Side-chain swaps in a minibinder against SigS

The surface of SigS, an RNA polymerase sigma factor from Staphylococcus aureus, posed a problem of mixed chemistry. Oily and aromatic side chains lay close to charged ones, so a 64-residue minibinder had to cover the former without cutting the latter off from water or a suitable partner.

Target sequence: MKFNDVYNKHHKIIHHLLKKYNISYNYDEYYQLLLIKMWQLSQIYKPSSNQSLSSFLFMRLNFYLIDLFRQQKRLNDIILCENHSPILTEQPTYFNEYDLRLQDVCALLNHRERQWLMLYLEGYKQYEIADIMSLSTSTIKLIKASVKRKCQRFFK

Starting binder: MDEEERKLILNEAVIFWKRLKGFVADEDPEEMERELRKVLESFSGDSEEFRRRLREFFPDFPLN

Predicted complex (target, then binder):
Amino acid sequence: MKFNDVYNKHHKIIHHLLKKYNISYNYDEYYQLLLIKMWQLSQIYKPSSNQSLSSFLFMRLNFYLIDLFRQQKRLNDIILCENHSPILTEQPTYFNEYDLRLQDVCALLNHRERQWLMLYLEGYKQYEIADIMSLSTSTIKLIKASVKRKCQRFFK
Amino acid sequence: MDEEERKLILNEAVIFWKRLKGFVADEDPEEMERELRKVLESFSGDSEEFRRRLREFFPDFPLN
């Protein structure tokens, strides 16, 4: 698979992810890292009738970007994670436009619960969520239990 | 919105909903990620085919 073909068809994935996480300060650096990773992923992609290259790239690049935030947080201030909360500011755009059921779930949740849930759905681990929200792990466990209780009715 | 952007947004919705379902059902996190990978591996790339396959693997996902 040639790099130019992958880039021309899929480079919007990188822009979408950087916009999703509100990355502006180190945009070009992250863009370059994601571009290199996208190329590497395209080399291991197995063509099948069941998964598109776009879906494969999106999933792996999203998780890779979260891992980069974890590395950044270890080495530096968590400014990107704290400043990157477009989902957590008021209302996540994705819920309003593309998933009315998640919108219904969020309507049952208070502010802390919504913030916790959005970070959980992005793939952050519980200790990372506690750090981002500046709350104890004990408090996070209580929030998690409350969210679980409130959400159970949507699945039975 | 173009088709590639639409596919990206639907993939995010599938990831979020699968994680929420797994969380509520107390699924093992590694099993949850394996099931999500299976769903995304079965996705053909257009939004209608994606929704059809999602209903097969994850019938509680709320697609309209």
């Amino acid at each position: 698979m040639k790099f130019n073909d992958v880039y021309n068809k899929h480079h919007k994935i990188i822009h979408h992810l950087l916009k999703k996480y509100n990355i502006s300060y180190n945009y070009d650096e992250y863009y370059q890292l994601l571009l290199i990773k996208m190329w590497q992923l395209s080399q291991i992609y197995k063509p099948s009738s069941n998964q598109s290259l776009s879906s494969f790239l999106f999933m792996r690049l999203n998780f890779y970007l979260i891992d980069l935030f974890r590395q950044q947080k270890r080495l530096n201030d968590i400014i990107l994670c704290e400043n990157h909360s477009p989902i957590l500011t008021e209302q996540p755009t994705y819920f309003n436009e593309y998933d009315l059921r998640l919108q219904d779930v969020c309507a049952l949740l208070n502010h802390r619960e919504r913030q916790w849930l959005m970070l959980y759905l992005e793939g952050y681990k519980q200790y990372e969520i506690a750090d981002i929200m500046s709350l104890s792990t004990s408090t996070i466990k209580l929030i998690k239990a409350s969210v679980k209780r409130k959400c159970q009715r949507f699945f039975k | 919105m173009d088709e590639e952007e639409r596919k990206l947004i639907l993939n995010e919705a599938v990831i979020f909903w699968k994680r929420l379902k797994g969380f509520v059902a107390d699924e093992d996190p590694e099993e949850m990620e394996r099931e999500l990978r299976k769903v995304l591996e079965s996705f053909s790339g257009d939004s209608e085919e994606f929704r059809r396959r999602l209903r097969e693997f994850f019938p509680d996902f709320p697609l309209n």

Every structure and binding effect described here was predicted by computation, not measured. Each mutant was made from, and compared with, the best design up to that point, called the working design. The starting binder held that role first, although it could not be placed reliably on the target.

The mutant combining tryptophan 17 to tyrosine, serine 44 to threonine and aspartate 60 to phenylalanine was predicted to behave as a compromised binder. The swaps shrank an aromatic side chain in helix 1 and, at two loop positions, added a methyl group and replaced a charge with an oily ring. Neither version settled into a dependable pose, so contacts could not explain the loss.

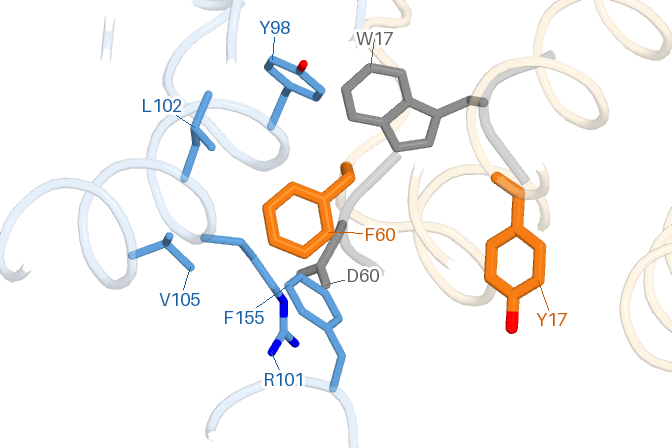
Aspartate 60 to phenylalanine and tryptophan 17 to tyrosine, with the old binder laid onto the new pose, old side chains gray, new ones orange, and target Tyr98, Arg101, Leu102, Val105 and Phe155 blue. The close-ups each come from a single predicted structure, whose polar contacts are dashed; the description keeps to bonds found in a majority of the models.

Arginine 6 to lysine with valine 14 to proline was modelled as a probable impairment. Both sat in helix 1, and the binder's placement stayed uncertain. Lysine kept the positive charge, whereas proline lacks the backbone NH that a helix needs. A disrupted helix was a plausible cause, though the proline was not tested alone.

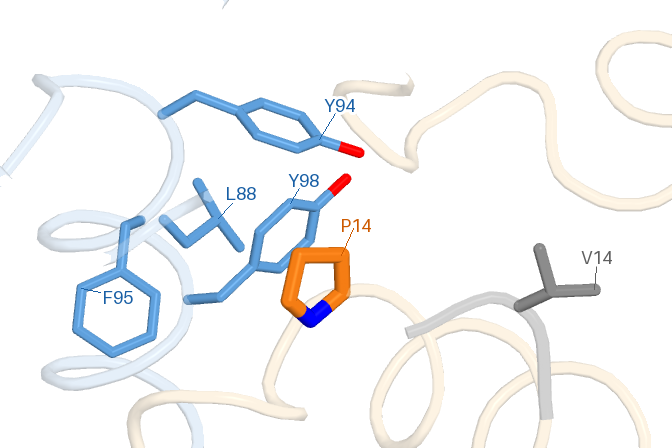
Valine 14 to proline, overlaid in the new pose near target Leu88, Tyr94, Phe95 and Tyr98.

With leucine 10 to alanine in place, the binder was predicted to underperform the working design. Alanine suits a helix well but offers much less nonpolar surface than leucine. Without a trustworthy pose, it was unclear what this helix 1 position had lost.

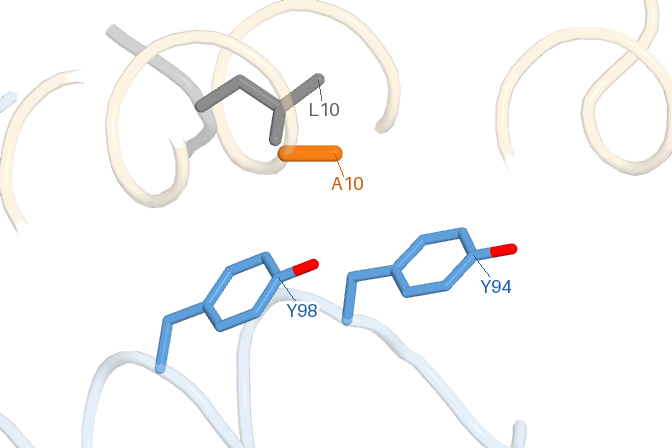
Leucine 10 to alanine, with target Tyr94 and Tyr98.

The mutant carrying phenylalanine 16 to tyrosine, tryptophan 17 to valine and arginine 19 to tyrosine behaved as a poorer binder in the predictions. Helix 1 gained two hydroxyl groups and lost a positive charge, and its largest ring gave way to a branched residue less suited to helices. No clear binding arrangement emerged to separate these effects.

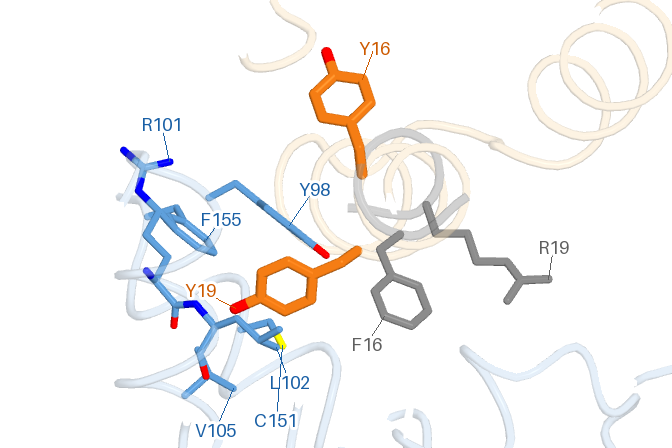
Arginine 19 to tyrosine and phenylalanine 16 to tyrosine, overlaid in the new pose near target Tyr98, Arg101, Leu102, Val105, Cys151 and Phe155.

For glutamate 12, phenylalanine 23 and arginine 37 each swapped to tyrosine, the computed result was a probable impairment. Helices 1 and 2 each traded a charge for a ring, and the ring at position 23 gained a polar tip. Tyrosine is common at protein interfaces, but adding it here left the pose unresolved.

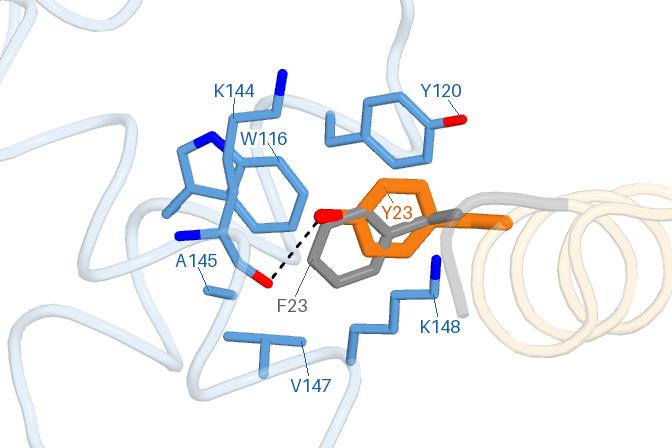
Phenylalanine 23 to tyrosine, among target Trp116, Tyr120, Lys144, Val147 and Lys148.

With phenylalanine 43 to proline and glycine 45 to valine, the binder was expected to fall short of the working design. Both swaps restricted the backbone of a loop, which may have hindered the turn between helices. There was still no reliable interface against which to check that idea.

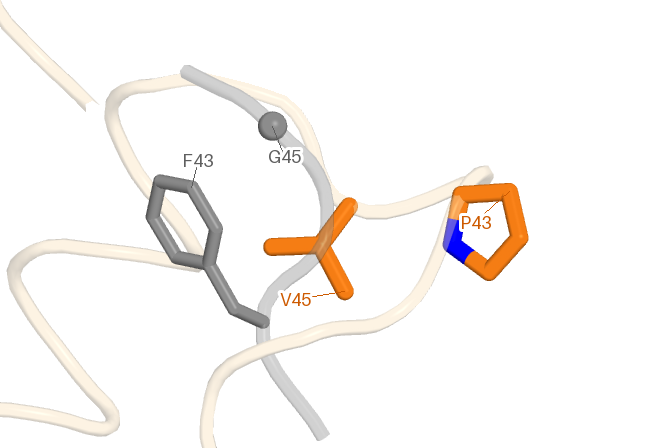
Phenylalanine 43 to proline and glycine 45 to valine, overlaid in the new pose with no target residue near enough to draw.

The mutant pairing glutamate 12 to tyrosine with tryptophan 17 to tyrosine was modelled as a compromised binder. Each of these helix 1 swaps had appeared earlier in different company. Together they again gave no definite placement, and neither could be blamed individually.

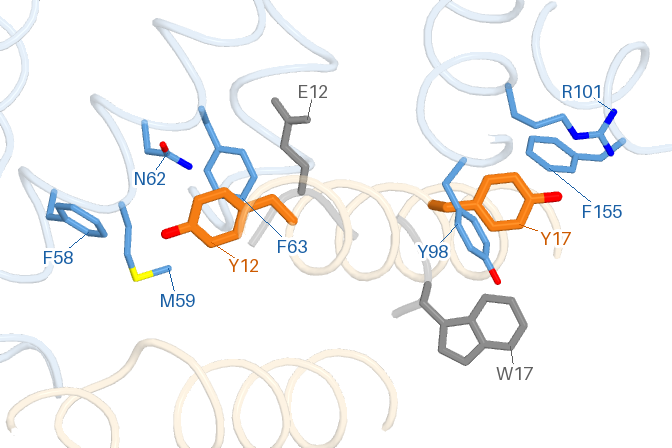
Glutamate 12 to tyrosine and tryptophan 17 to tyrosine, overlaid in the new pose near target Phe58, Met59, Phe63, Tyr98, Arg101 and Phe155.

Phenylalanine 16 to asparagine, leucine 20 to alanine and glutamate 41 to alanine amounted to a probable impairment of predicted binding. Helix 1 gave up two bulky nonpolar side chains, and helix 2 lost a negative charge. Less surface to bury may have mattered, but the pose was too uncertain to tell.

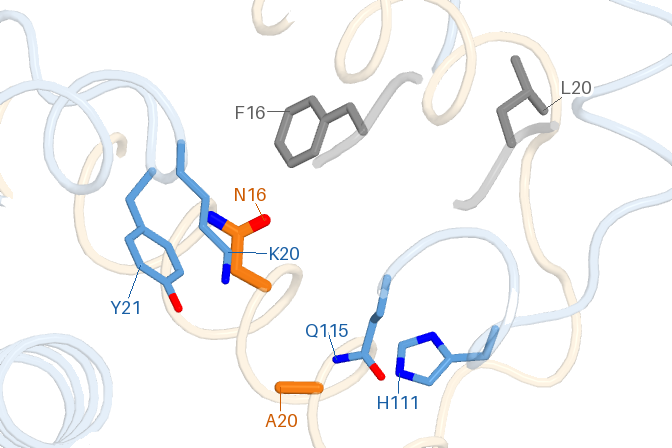
Phenylalanine 16 to asparagine and leucine 20 to alanine, overlaid in the new pose near target Lys20, Tyr21, His111 and Gln115.

With phenylalanine 43 to methionine and proline 62 to glutamine in place, the binder underperformed the working design in the calculations. Both swaps replaced a rigid ring in a loop with a flexible chain, possibly loosening the fold. Its position on SigS remained undetermined.

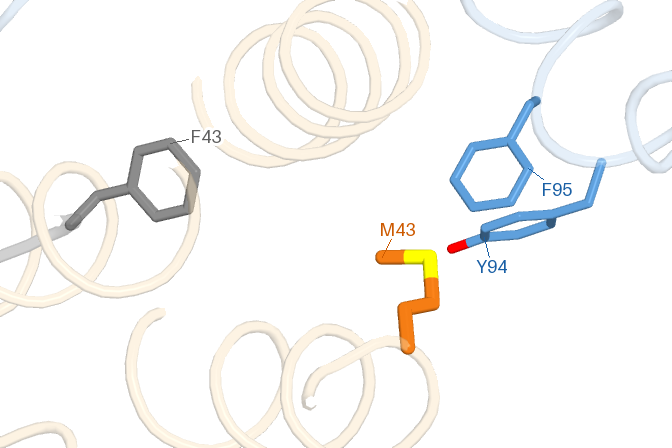
Phenylalanine 43 to methionine, overlaid in the new pose near target Tyr94 and Phe95.

The lysine 21 to phenylalanine mutant was predicted to behave as a weaker binder. Exchanging a flexible, charged side chain in helix 1 for an oily ring produced no credible pose and hence no contacts to interpret. The starting sequence was still the working design.

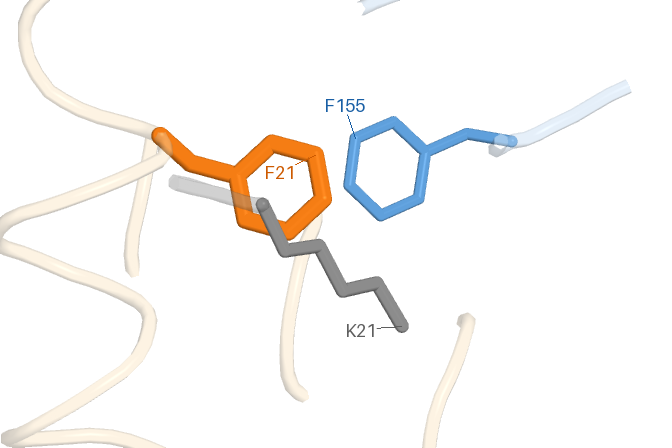
Lysine 21 to phenylalanine, beside target Phe155.

Arginine 6 to lysine with arginine 19 to lysine was computed to be a probable improvement, and both helix 1 swaps were carried forward. The binder now had a well-defined pose. Its Lys19 lay against target Leu121 and hydrogen-bonded to that residue's backbone, while its Lys6 made no consistent contact.

Lysine has a nonpolar stem and a compact charged tip, which may have suited a leucine and its backbone carbonyl better than the broad head of arginine did. The contacts pointed toward position 19, but neither swap was tested alone, so the credit belonged to the pair.

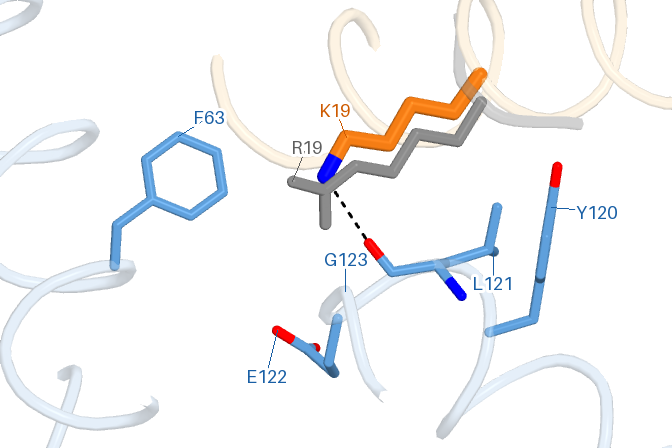
Arginine 19 to lysine, with target Phe63, Tyr120, Leu121, Glu122 and Gly123.

With asparagine 11 to serine in place, the binder was predicted to outperform the working design by a wide margin, and the swap was kept. Neither side chain at this helix 1 position touched the target consistently. The binder shifted, however, bringing its Leu8 against target Ser55 and its Glu30, in helix 2, into a salt bridge with target Lys125. The benefit therefore seemed indirect, perhaps because a smaller side chain let the helix settle differently.

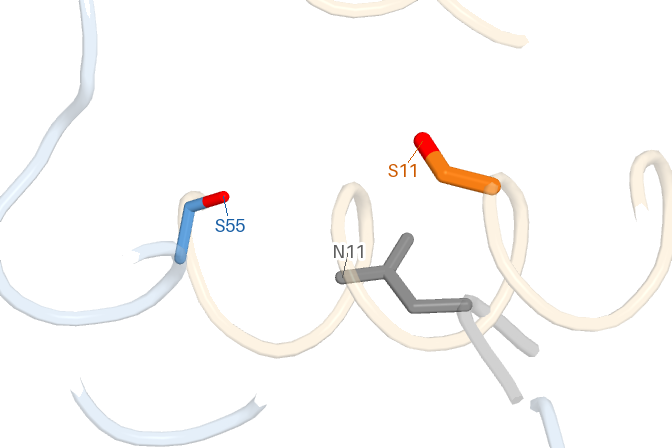
Asparagine 11 to serine, with target Ser55.

The alanine 25 to leucine mutant behaved as a compromised binder in the predictions. Alanine, at the end of helix 1, had made no lasting contact, whereas leucine reached target Phe155. The pose moved, placing binder Met1 against target Tyr98 and binder Phe16 against target Phe95 and Leu117, but breaking the salt bridge from binder Glu30 to target Lys125. The added nonpolar packing apparently did not repay the rearrangement, and alanine stayed.

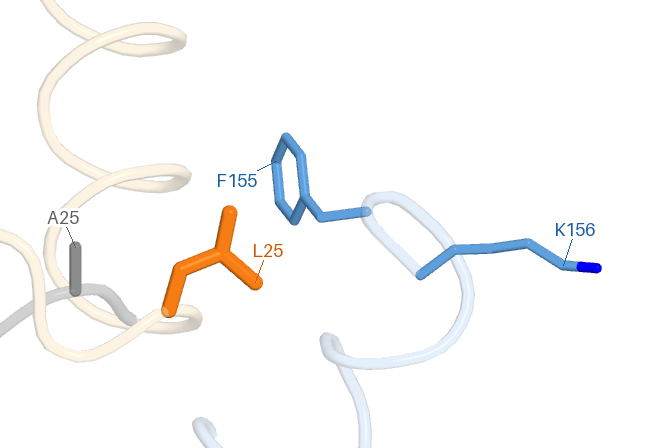
Alanine 25 to leucine, beside target Phe155 and Lys156.

Leucine 10 to alanine, tried again on the current working design, was modelled as a probable impairment. Neither residue held a steady target contact, yet the binder moved. Its Met1 met target Tyr98, its Asp2 formed a salt bridge with target Lys12, and its Glu4 hydrogen-bonded to target His10. In exchange, binder Leu8 and Glu30 lost the contacts that had arrived with Ser11. Alanine had now fared worse in two backgrounds, suggesting that leucine's bulk helped support or position helix 1.

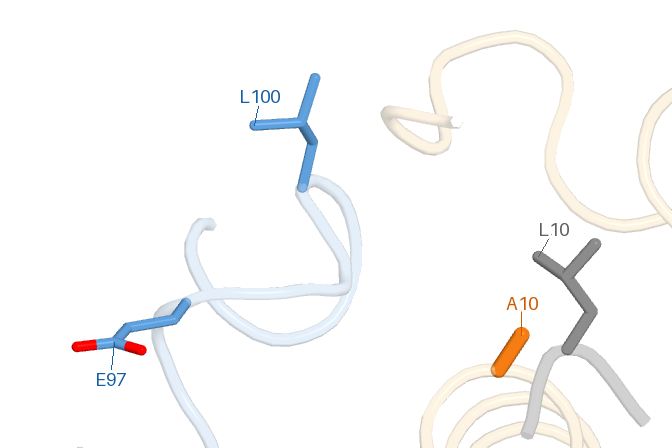
Leucine 10 to alanine, with target Glu97 and Leu100.

With isoleucine 9 to leucine, phenylalanine 16 to asparagine and phenylalanine 61 to valine, the binder was predicted to outperform the working design, and all three swaps were kept. In helix 1, Leu9 retained isoleucine's packing against target His16 and Tyr98 and also reached target Asn96, adding a backbone hydrogen bond there. Binder Phe16 had rested on target Lys20, Leu121 and Glu122, while Asn16 rested on Leu102 and Leu121. Loop position 61 had no stable target contact before or after.

Elsewhere, binder Ala13 came against target Asp99, and binder Asn64 hydrogen-bonded to the backbones of target Glu97 and Tyr98. Leucine favors a helix more than isoleucine does, and removing a ring beside two charged target residues may have eased the fit. No swap was isolated, though, and Asn16 had also appeared in an earlier losing combination.

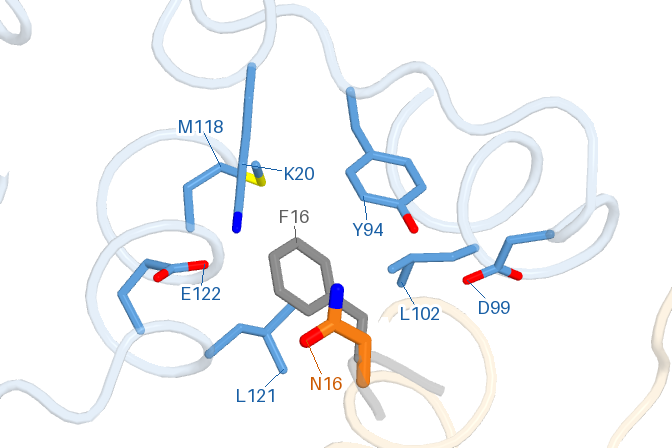
Phenylalanine 16 to asparagine, among target Lys20, Asp99, Leu102, Leu121 and Glu122.

The methionine 32 to lysine mutant was predicted to behave as a severely compromised binder and was discarded. This helix 2 position made no regular target contact in either form, but the pose changed. Binder Leu8 left target Phe58, and binder Leu9 lost its packing and hydrogen bond with target Asn96. New contacts from binder Met1 to target Tyr94 and from binder Glu4 to target Lys12, including a salt bridge, did not compensate. Methionine may have packed within the binder's own core, where a charge would be costly.

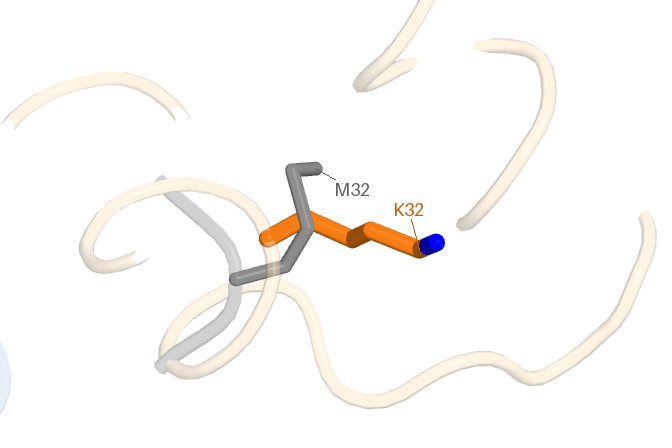
Methionine 32 to lysine, overlaid in the new pose with no target residue near enough to draw.

For lysine 21 to serine, the computed result was a large impairment, and lysine was retained. Both side chains touched target Phe155 from helix 1. The binder nonetheless shifted, so that its Met1 and Lys6 met target Thr93 and its Lys6 made a backbone hydrogen bond to target Tyr94, while its Leu9 lost target Asn96 and Tyr98. Since phenylalanine had also fared worse here, in the starting binder, the position may have needed lysine's combination of flexible reach, charge and helical preference.

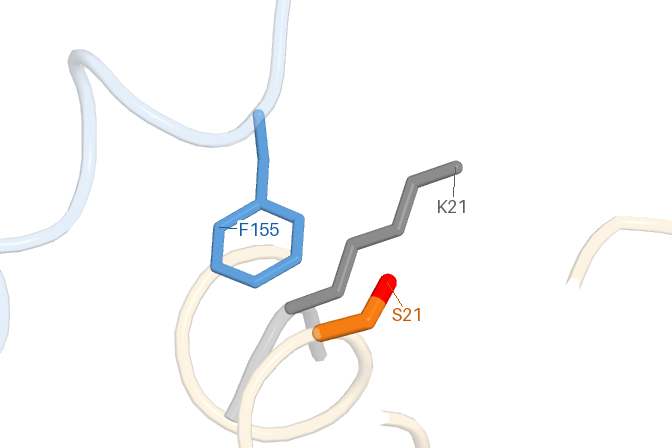
Lysine 21 to serine, beside target Phe155.

The best design overall carried arginine 6 to lysine, isoleucine 9 to leucine, asparagine 11 to serine, phenylalanine 16 to asparagine, arginine 19 to lysine and phenylalanine 61 to valine. It was predicted to bind far better than the start, with a confidently modelled interface.

Final binder: MDEEEKKLLLSEAVINWKKLKGFVADEDPEEMERELRKVLESFSGDSEEFRRRLREFFPDVPLN

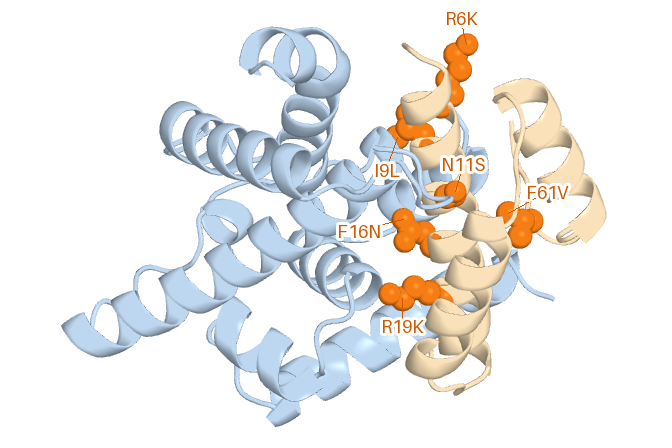
The whole final complex, with the target pale blue, the binder pale orange and side chains that differ from the start as orange spheres.

The predictions favored a binder that laid helix 1 along SigS, with nonpolar and aromatic side chains toward that helix's far end. Binder Trp17 met target Arg101, Phe154 and Phe155, binder Leu20 and Val24 covered target Cys151 and Phe155, and binder Phe23 sat among target Trp116, Tyr120, Lys144, Val147 and Lys148. These preferences rested mainly on the modelled contacts, since none of the four was swapped alone. Earlier in the helix, binder Leu8 covered target Phe58, while binder Lys6, Leu9, Leu10 and the small Ala13 gathered around target Tyr98, joined by Arg51 from helix 3.

Polar residues completed the favored arrangement. Binder Asn16 and Lys19 lay at target Leu121, binder Lys21 lay at target Phe155, and binder Asn64 hydrogen-bonded to the backbone of a target loop. Acidic binder residues Glu12, Asp26 and Glu30 paired with target Lys20, Lys148 and Lys125 respectively, although Glu12 also sat near the like charge of target Glu122.

Away from direct contact, the predictions preferred a binder with small residues at positions 11 and 25 and methionine at 32. They disfavored trimming Leu10, replacing Lys21 with serine or phenylalanine, putting lysine at 32, and every tested mutant that introduced tyrosine. New contacts were a poor trade whenever the binder also shifted enough to lose the Glu30 salt bridge or the hold of Leu9 on target Asn96.